# Adenylate kinase: nanobody mutants and what they suggest

Target, adenylate kinase from Candidatus Magasanikbacteria bacterium (possibly one domain of it): MKDIVILLGVPGSGKGTQAQNLINKFGYCHISTGNLLRELEKKQHLTELEKAELEKMHNGMLVSDEFIYTLVFDAILACVNQKGKVILDGAIRTLEQAKRYHDFFVTNNIVEHISAVELHIPDTVIEERLRIRIESGEGRDDDKDPEAIKHRILLQGNTALAPIVDFYKQKGLLQSVDGTQSIGSVFTLLCDAIR
Starting nanobody: QVKLQQSGGGLVQPGGSLRLSCAASESISRFYAMGWYRQAPGNQRELVATIFIDGIIVYADSVKGRFTISRDNAKNTVYLQMNNLEPGDTAVYYCNLYALGYWDRDLDYWGQGTQVTVSS

Computed backbone of the complex, before any changes:
């Protein structure tokens, strides 16, 4: 299994479910920006910088990009230094982020241990799965309006993901997995892709 | 807090042109996507055009070749140039700035809306 997995997927691709399956079976360190920020809020002894950045968050302002990179990079190195394996989930959402993380991997001599995996579904499947989630009562509040679903697909769907996928493809790091299959079948394909 | 101020709408004859502006109170270079939506009476709100931070532009099929989205980072302003206007373009136009958020919430900011009316 690859030591570092960059998990890419649009809303409805099952990315979170498959990340959890990898954690349960192989013990990957699950690194996500959201979880790191939640853990930071629980710390007893915050630096002045940490306090200022969390306050921005609470006031609906944008946290510094460099603060986020530092937070994530430190978490990656902490896991790797303990001989752990890493799943990056949701940390790379723009082409600029993909480039910045790649520079980090090169600088730390870990690029040969990386696989980027796309859980691919068509936009029509995104819309169907998000609608089903709403009908089951598990949807996000912003998913309950049909126009909100279209807005989310525009901003987070395949058009938005394509530059990131192309970046990893051009570097020979990309594996694409058919995310339209059952949860178990997708997991089998995912495991084969990161072998 | 980000505030968006729209301007530029109005009444125009078929075949005419308008330019919509959306000025942000903060730097637009931090936003992941910037765009325009419209809502005509009796219809759902629909995408018109979006420009992403990475330079990708998406247009609705109904406006391709007639509308052009652009931005001016120095003025913190997003523009929609609308040419060859048709009565079907009559709607309230909303600008949208979208920032990648944290946890499960991204941050959407919407302008107040501006009416565009193309006389029949």
């Amino acid at each position: 299994m690859k030591d570092i997995v960059i998990l890419l997927g649009v809303p409805g691709s099952g990315k979170g479910t498959q990340a959890q399956n990898l954690i349960n079976k192989f013990g990957y360190c699950h690194i996500s920006t959201g979880n790191l920020l939640r853990e930071l809020e629980k710390k007893q002894h915050l630096t002045e910088l940490e306090k200022a950045e969390l306050e921005k968050m609470h006031n609906g302002m944008l946290v510094s990009d460099e603060f986020i990179y530092t937070l994530v990079f430190d978490a990656i190195l902490a896991c790797v230094n303990q001989k752990g394996k890493v799943i990056l989930d949701g940390a790379i959402r723009t082409l600029e982020q993909a480039k910045r993380y790649h520079d980090f991997f090169v600088t730390n001599n870990i690029v040969e241990h990386i696989s980027a995996v796309e859980l691919h579904i068509p936009d029509t499947v995104i819309e169907e799965r998000l609608r089903i989630r709403i009908e089951s009562g598990e949807g996000r509040d912003d998913d309950k309006d049909p126009e909100a679903i279209k807005h989310r697909i525009l901003l987070q769907g395949n058009t938005a993901l394509a530059p990131i996928v192309d970046f990893y493809k051009q570097k020979g790091l990309l594996q694409s997995v058919d995310g339209t299959q059952s949860i178990g079948s997708v997991f089998t394909l995912l495991c084969d892709a990161i072998r | 807090q980000v505030k968006l101020q729209q301007s530029g709408g109005g009444l125009v004859q078929p075949g005419g042109s308008l330019r919509l502006s959306c000025a942000a109170s903060e730097s637009i270079s931090r936003f992941y996507a910037m765009g325009w939506y419209r809502q005509a009476p009796g219809n759902q709100r629909e995408l018109v055009a979006t420009i992403f931070i990475d330079g990708i532009i998406v247009y609705a099929d109904s406006v391709k070749g007639r509308f052009t989205i652009s931005r001016d980072n120095a003025k913190n302003t997003v523009y929609l140039q609308m040419n060859n206007l048709e009565p079907g373009d009559t709607a309230v136009y909303y600008c949208n700035l979208y920032a990648l958020g944290y946890w499960d919430r991204d941050l959407d900011y919407w302008g107040q809306g501006t009416q565009v009316t193309v006389s029949s």

Adenylate kinase moves phosphate groups between adenine nucleotides. The site on the target is a patch of helices and loops. L37, M57, L62, V63 and I68 form one greasy area and L154, L155, A160 and P163 another, with charged or polar residues such as R38, D65, R93 and H151 around them. Residues are numbered sequentially along each chain as shown, not by an antibody scheme.

The nanobody reaches the site mostly through its three binding loops, CDR1 to CDR3. In the starting model, R30 in CDR1 pairs with target D65, CDR2 covers L154 and P163, and CDR3 spans the region from L37 to H151.

Every structure and outcome below is computed, and no experiment has checked any of them. Whether any of these designs really binds is unknown. Each mutant is built on the running best, which changes only when a mutant is predicted to do better.

1. Where Y98→M is made, this binder's predicted affinity slips by a large margin, so the starting design stays the running best. Y98 sits in CDR3, where it packs against target L155 and hydrogen-bonds to Q156. The model finds no dependable placement for M98. Methionine is greasy but has neither an aromatic ring nor a hydroxyl, which probably matters here.

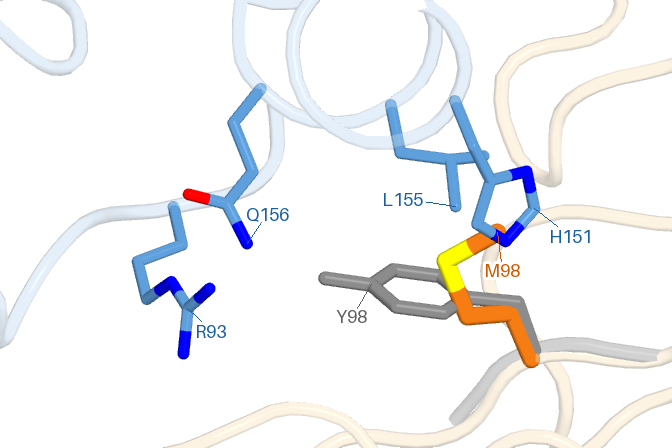
Y98→M in orange over the old side chain in gray, modelled on the earlier pose, with target R93, H151, L155 and Q156 in blue. These views use one predicted model apiece and draw its polar contacts as dashes; the discussion ignores those that don't recur across predictions.

2. R30→I, D54→F and L100→D / the target: predicted to be strongly unfavorable, and the running best is kept. In CDR1, R30 packs on target L62, bonds to the backbone of V63 and forms a salt bridge with D65. D54 in CDR2 only grazes P163, while L100 in CDR3 packs on R93. None of the replacements is placed reliably. Uncharged I30 cannot pair with D65, a likely part of the loss, but the three substitutions are not separated.

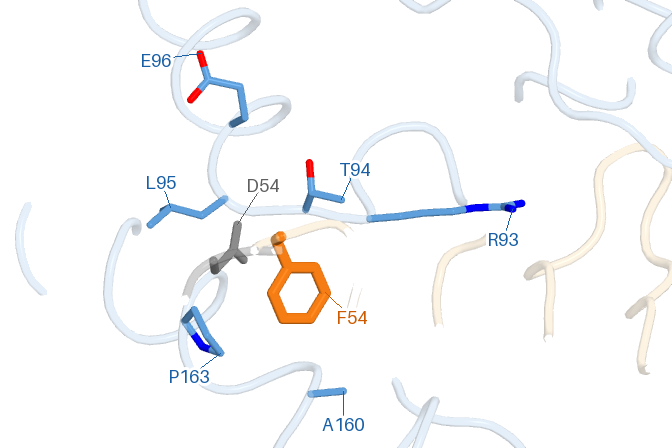
D54→F, with target R93, T94, L95, E96, A160 and P163.

3. The sequence containing Y98→M, Y102→F and D108→T is predicted to bind the target far more loosely, and it is not carried forward. All three residues are in CDR3. Y98 meets target L155 and Q156, Y102 packs among L37, M57, V63 and I68 and bonds to the V63 backbone, and D108 bonds to H151. The new side chains have no trustworthy positions. Y98→M alone already gives a large loss, so this mutant says little about the other two.

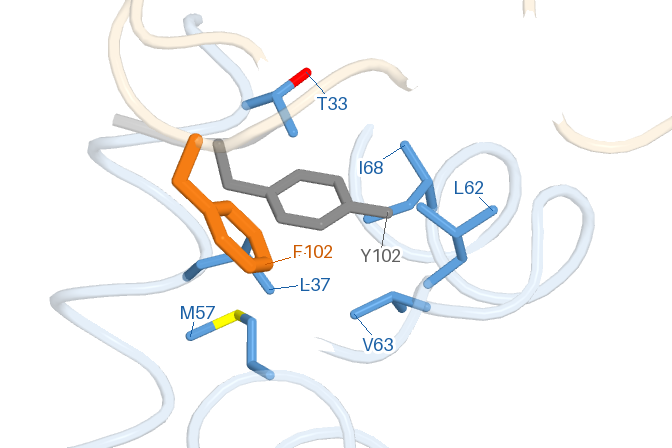
Y102→F modelled on the earlier pose, with target T33, L37, M57, L62, V63 and I68.

4. Once D54→Y is introduced, the predicted interaction between this binder and the target persists about unaltered, and the running best stays. D54, in CDR2, has only a glancing contact with target P163, whereas Y54 packs on it. Y102 also gains a backbone-to-backbone hydrogen bond with G34, while A99 loses its packing on L62. The gains and the loss may roughly cancel.

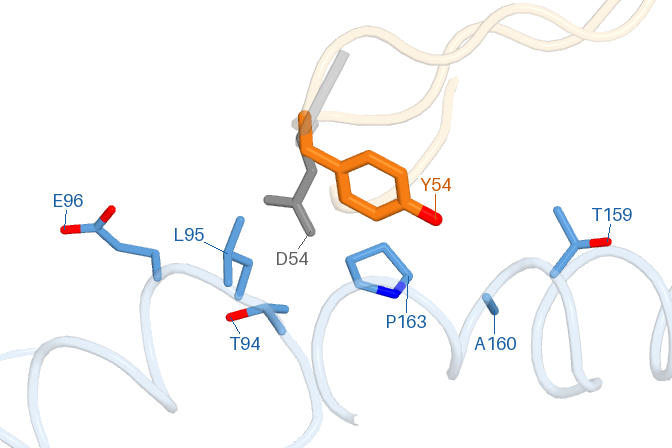
D54→Y, with target T94, L95, E96, T159, A160 and P163.

5. Predicted binding strength for the Y98→P variant seems far lower than for the running best, which is retained. Y98 again starts from its packing on target L155 and its hydrogen bond to Q156, and P98 has no confidently modelled replacement for either. Proline is smaller and has no aromatic ring or polar side-chain group, so it probably cannot do both jobs.

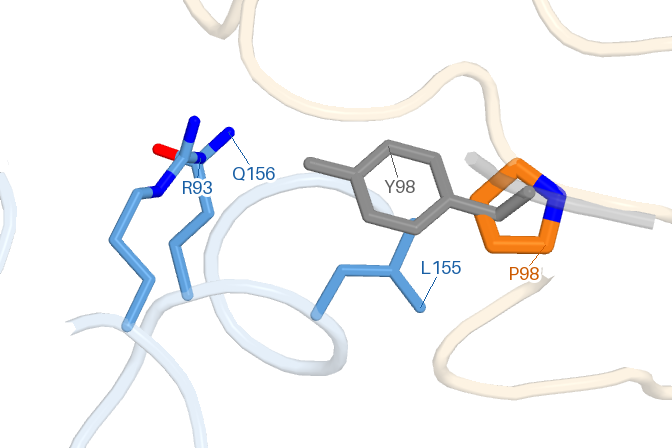
Y98→P modelled on the earlier pose, with target R93, L155 and Q156.

6. Where V58→G, G101→L and Y102→F are made, this binder's predicted affinity slips heavily, and the running best does not change. V58 in CDR2 packs on target L154. In CDR3, G101 lies just within reach of R93, and Y102 fills the greasy area around L37 and I68. The model settles on no clear pose for the replacements. Glycine has no side chain to cover L154, which may contribute, but the blame cannot be divided among the three.

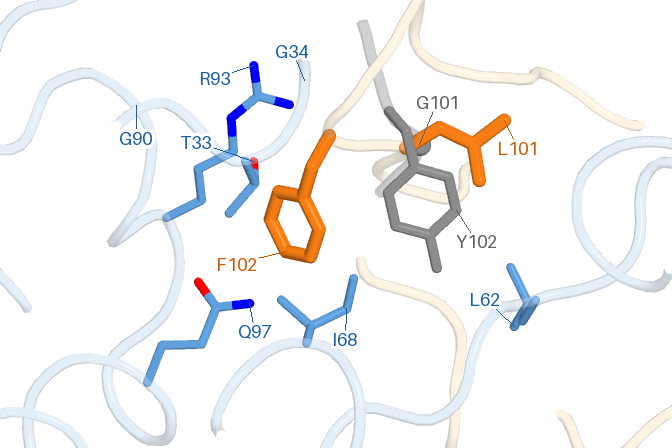
Y102→F and G101→L, with target T33, G34, L62, I68, G90, R93 and Q97.

7. Y98→N / the target: strongly unfavorable by prediction, so the substitution is dropped. The tyrosine's contacts with target L155 and Q156 have no reliable successor. Asparagine is polar and could in principle hydrogen-bond, but it is small and lacks the ring, so polarity alone is probably not enough beside L155.

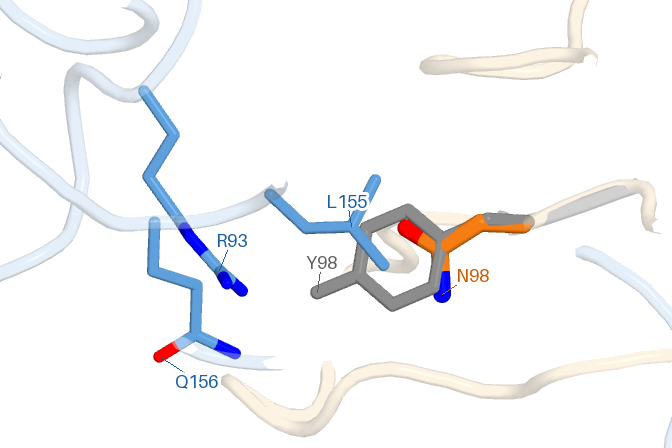
Y98→N modelled on the earlier pose, with target R93, L155 and Q156.

8. The sequence containing I56→L is predicted to bind the target far more loosely, and the running best stands. I56 is a CDR2 residue that packs on target P163, and L56 cannot be placed with confidence. Isoleucine and leucine are similar in size and greasiness, so the contacts do not explain so large a drop.

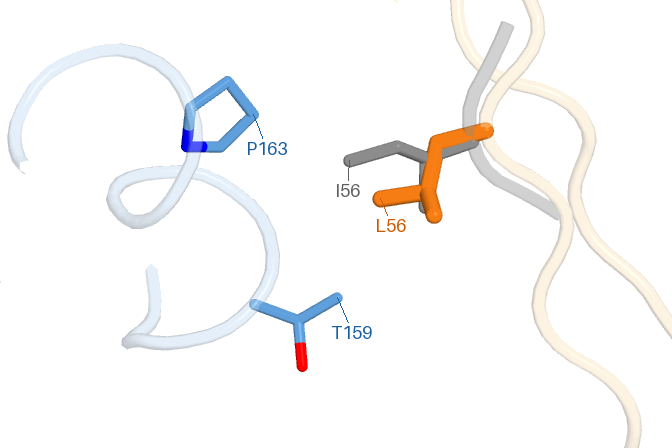
I56→L modelled on the earlier pose, with target T159 and P163.

9. Once V58→L, D104→W and D108→H are introduced, the predicted interaction between this binder and the target weakens greatly, and the running best is kept. V58 packs on target L154 from CDR2. In CDR3, D104 bonds to R140 through its backbone, and D108 bonds to H151. None of these contacts has a dependable counterpart in the mutant. Tryptophan is far bulkier than aspartate and may disturb the loop, though the cause is not isolated.

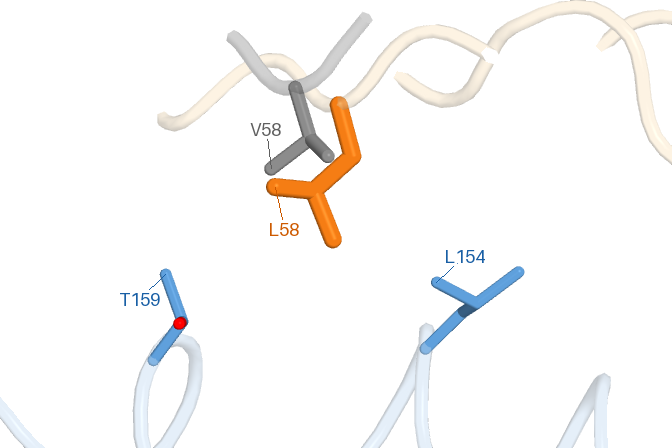
V58→L, with target L154 and T159.

10. Predicted binding strength for the R30→H, D54→G and Y98→S variant seems far lower than for the running best, which remains in place. R30 holds target D65 by a salt bridge and also touches L62 and V63, D54 barely meets P163, and Y98 serves L155 and Q156. The model gives no firm pose for the new residues. S98 keeps a hydroxyl but loses the ring, a plausible contributor among three joint changes.

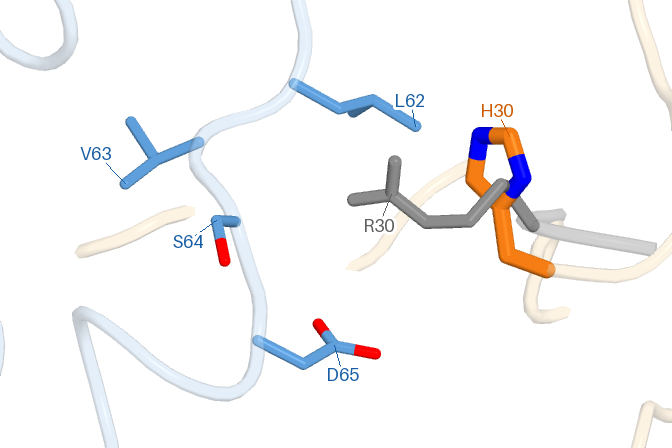
R30→H modelled on the earlier pose, with target L62, V63, S64 and D65.

11. Where Y98→Q is made, this binder's predicted affinity slips by a wide margin, and the substitution is not kept. Q98 has no trustworthy contact to set against the tyrosine's packing on target L155 and bond to Q156. Glutamine is longer than asparagine and still polar, but it too lacks an aromatic surface, which is probably what L155 misses.

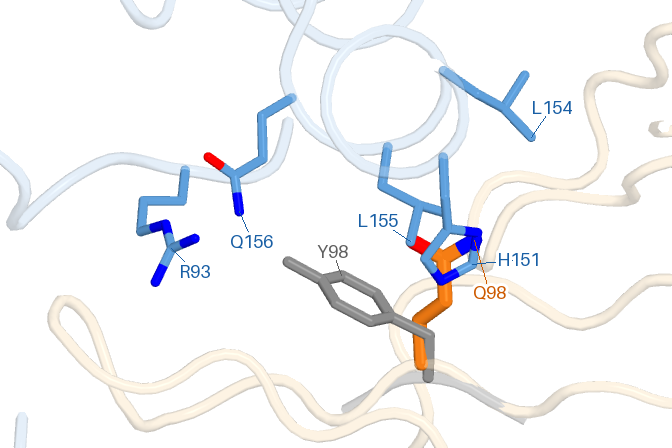
Y98→Q modelled on the earlier pose, with target R93, H151, L154, L155 and Q156.

12. D108→A / the target: predicted to be strongly unfavorable, leaving the running best as it was. D108, late in CDR3, hydrogen-bonds to target H151. A108 has no confident pose to compare. Alanine's side chain is uncharged and cannot hydrogen-bond, so losing the link to H151 likely counts.

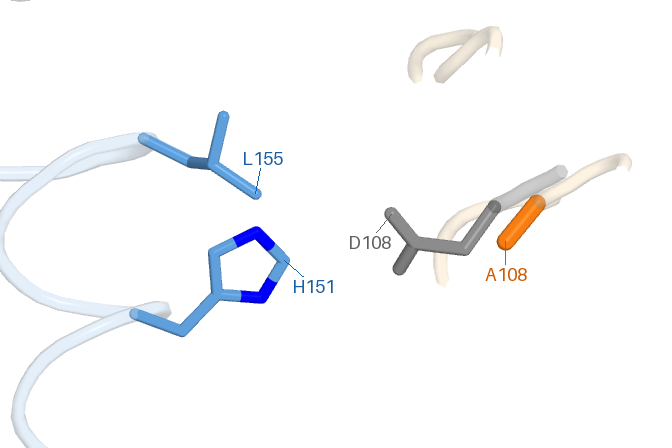
D108→A, with target H151 and L155.

13. The sequence containing D54→S, W103→I and R105→K is predicted to bind the target more tightly and becomes the running best. S54 packs on target P163, which D54 only grazed. In CDR3, W103 covers G34, R38, E41 and M57, while I103 packs on L37, R38 and M57 and adds a backbone hydrogen bond to R38. K105 has no steady contact, and R105 had only a slight one with R140. Elsewhere F52 reaches A160 and the G101 backbone bonds to R93, but Y102 leaves M57 and D106 loses its salt bridge with R93. Isoleucine is smaller yet still greasy, which may suit L37 and M57. No one substitution can claim the gain.

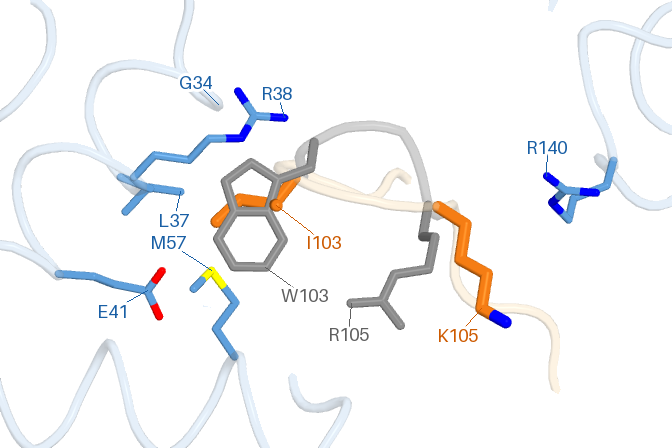
W103→I and R105→K, with target G34, L37, R38, E41, M57 and R140.

14. Once A99→G is introduced, the predicted interaction between this binder and the target strengthens, and this mutant is the new running best. A99, in CDR3, packs on target L62, while G99 hardly reaches it. In exchange, L107 in the same loop now packs on M61 and L62. The smaller glycine may leave room for that larger greasy side chain.

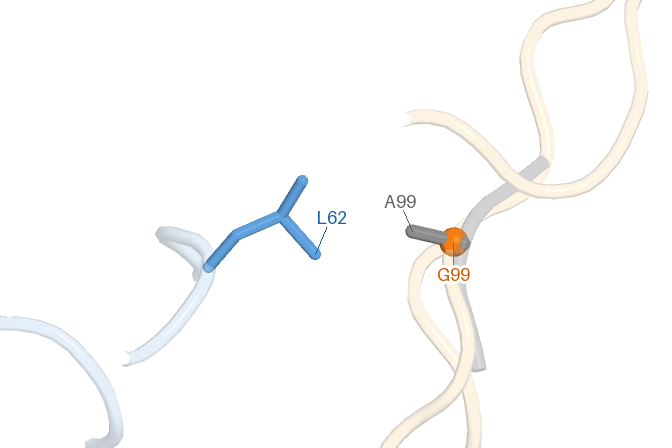
A99→G, with target L62.

15. Predicted binding strength for the F52→H variant seems far lower than for the running best, which is unchanged. F52 in CDR2 packs on target L154, L155 and A160, and H52 keeps only L155. T50 and V58 also lose L154, and Y32 loses its bond to the A160 backbone. New contacts from I53 to T94 and L100 to Q156 do not make up for this. Histidine is more polar than phenylalanine, so it probably suits this greasy surface less well.

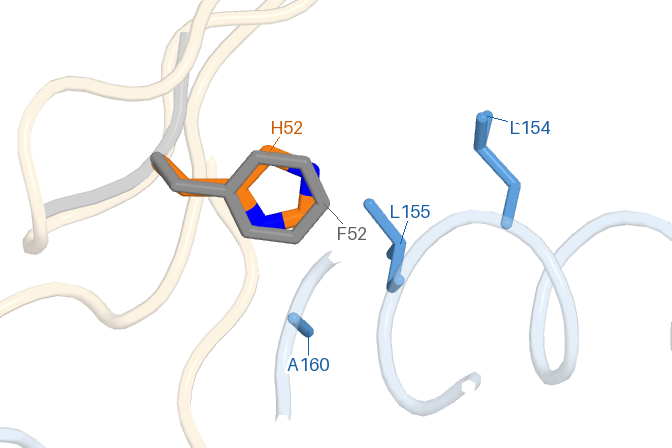
F52→H, with target L154, L155 and A160.

16. Where Y32→F is made, this binder's predicted affinity climbs, and the mutant becomes the running best. Y32 in CDR1 packs on target T94 and A160 and bonds to the A160 backbone. F32 gives up that bond but keeps the packing. F52 gains T159, and Y102 gains hydrogen bonds to G34 and Q97 while leaving V63 and R93. Phenylalanine has no hydroxyl to keep satisfied, which may help against A160.

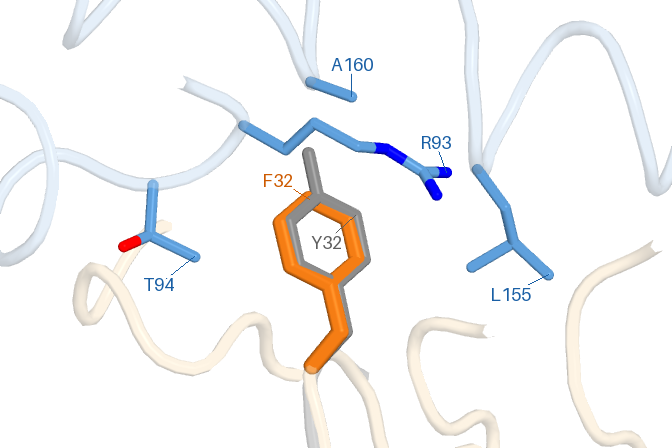
Y32→F, with target R93, T94, L155 and A160.

17. F32→Y, Y98→W and G101→E / the target: strongly unfavorable by prediction, so the running best stays. F32 packs on target T94 and A160, Y98 on L155 with a bond to Q156, and the G101 backbone bonds to R93. The mutant offers no reliable pose for any of the three. W98 is aromatic but bulkier than tyrosine and lacks its hydroxyl, a possible factor that the other two substitutions obscure.

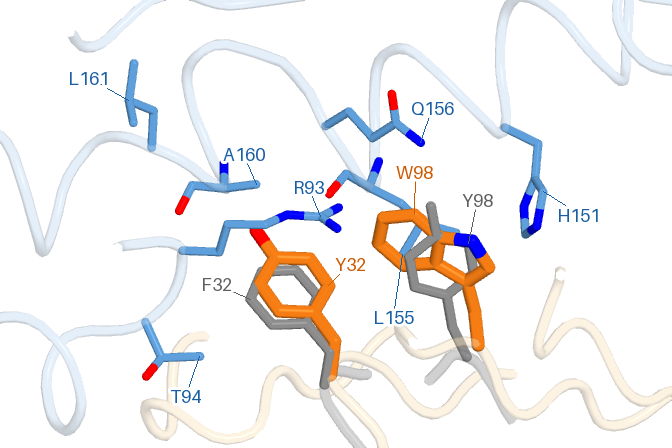
F32→Y and Y98→W modelled on the earlier pose, with target R93, T94, H151, L155, Q156, A160 and L161.

The overall best is the mutant with Y32→F, built on the earlier D54→S, W103→I, R105→K and A99→G. It is predicted to be far better than the start.

Final nanobody: QVKLQQSGGGLVQPGGSLRLSCAASESISRFFAMGWYRQAPGNQRELVATIFISGIIVYADSVKGRFTISRDNAKNTVYLQMNNLEPGDTAVYYCNLYGLGYIDKDLDYWGQGTQVTVSS

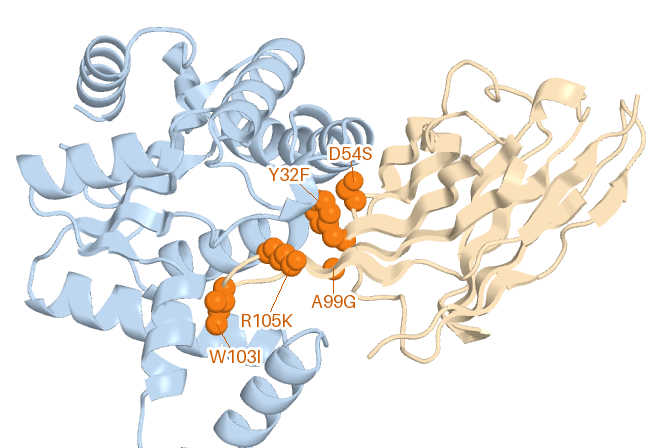
The whole final complex, with the target in pale blue, the nanobody in pale orange and the side chains that differ from the start as orange spheres.

## What this target wants from a binder

The predictions favor an aromatic side chain with a hydroxyl at position 98, facing target L155 and Q156. Methionine, proline, asparagine and glutamine each fail there alone, and serine and tryptophan fail in company. Position 52 favors phenylalanine over polar histidine against L154, L155 and A160. Position 108 favors aspartate, which can bond to H151, over alanine. Position 56 favors isoleucine even over leucine, for reasons the contacts do not show.

The evidence is weaker at R30, V58 and Y102, whose substitutions were only tried alongside others. Keeping the positive charge near D65, the greasy cover on L154 and the tyrosine among L37, I68 and Q97 is the cautious reading.

Other positions have room to change. Position 54 accepts tyrosine with little effect, and serine there is part of an improved set. Isoleucine at 103 belongs to that same set, so its own share is unknown. Glycine at 99 and phenylalanine at 32 are each favored on their own. What to avoid, on these predictions, is trading the ring at 98 or 52 for a smaller or more polar group, or removing the acid at 108.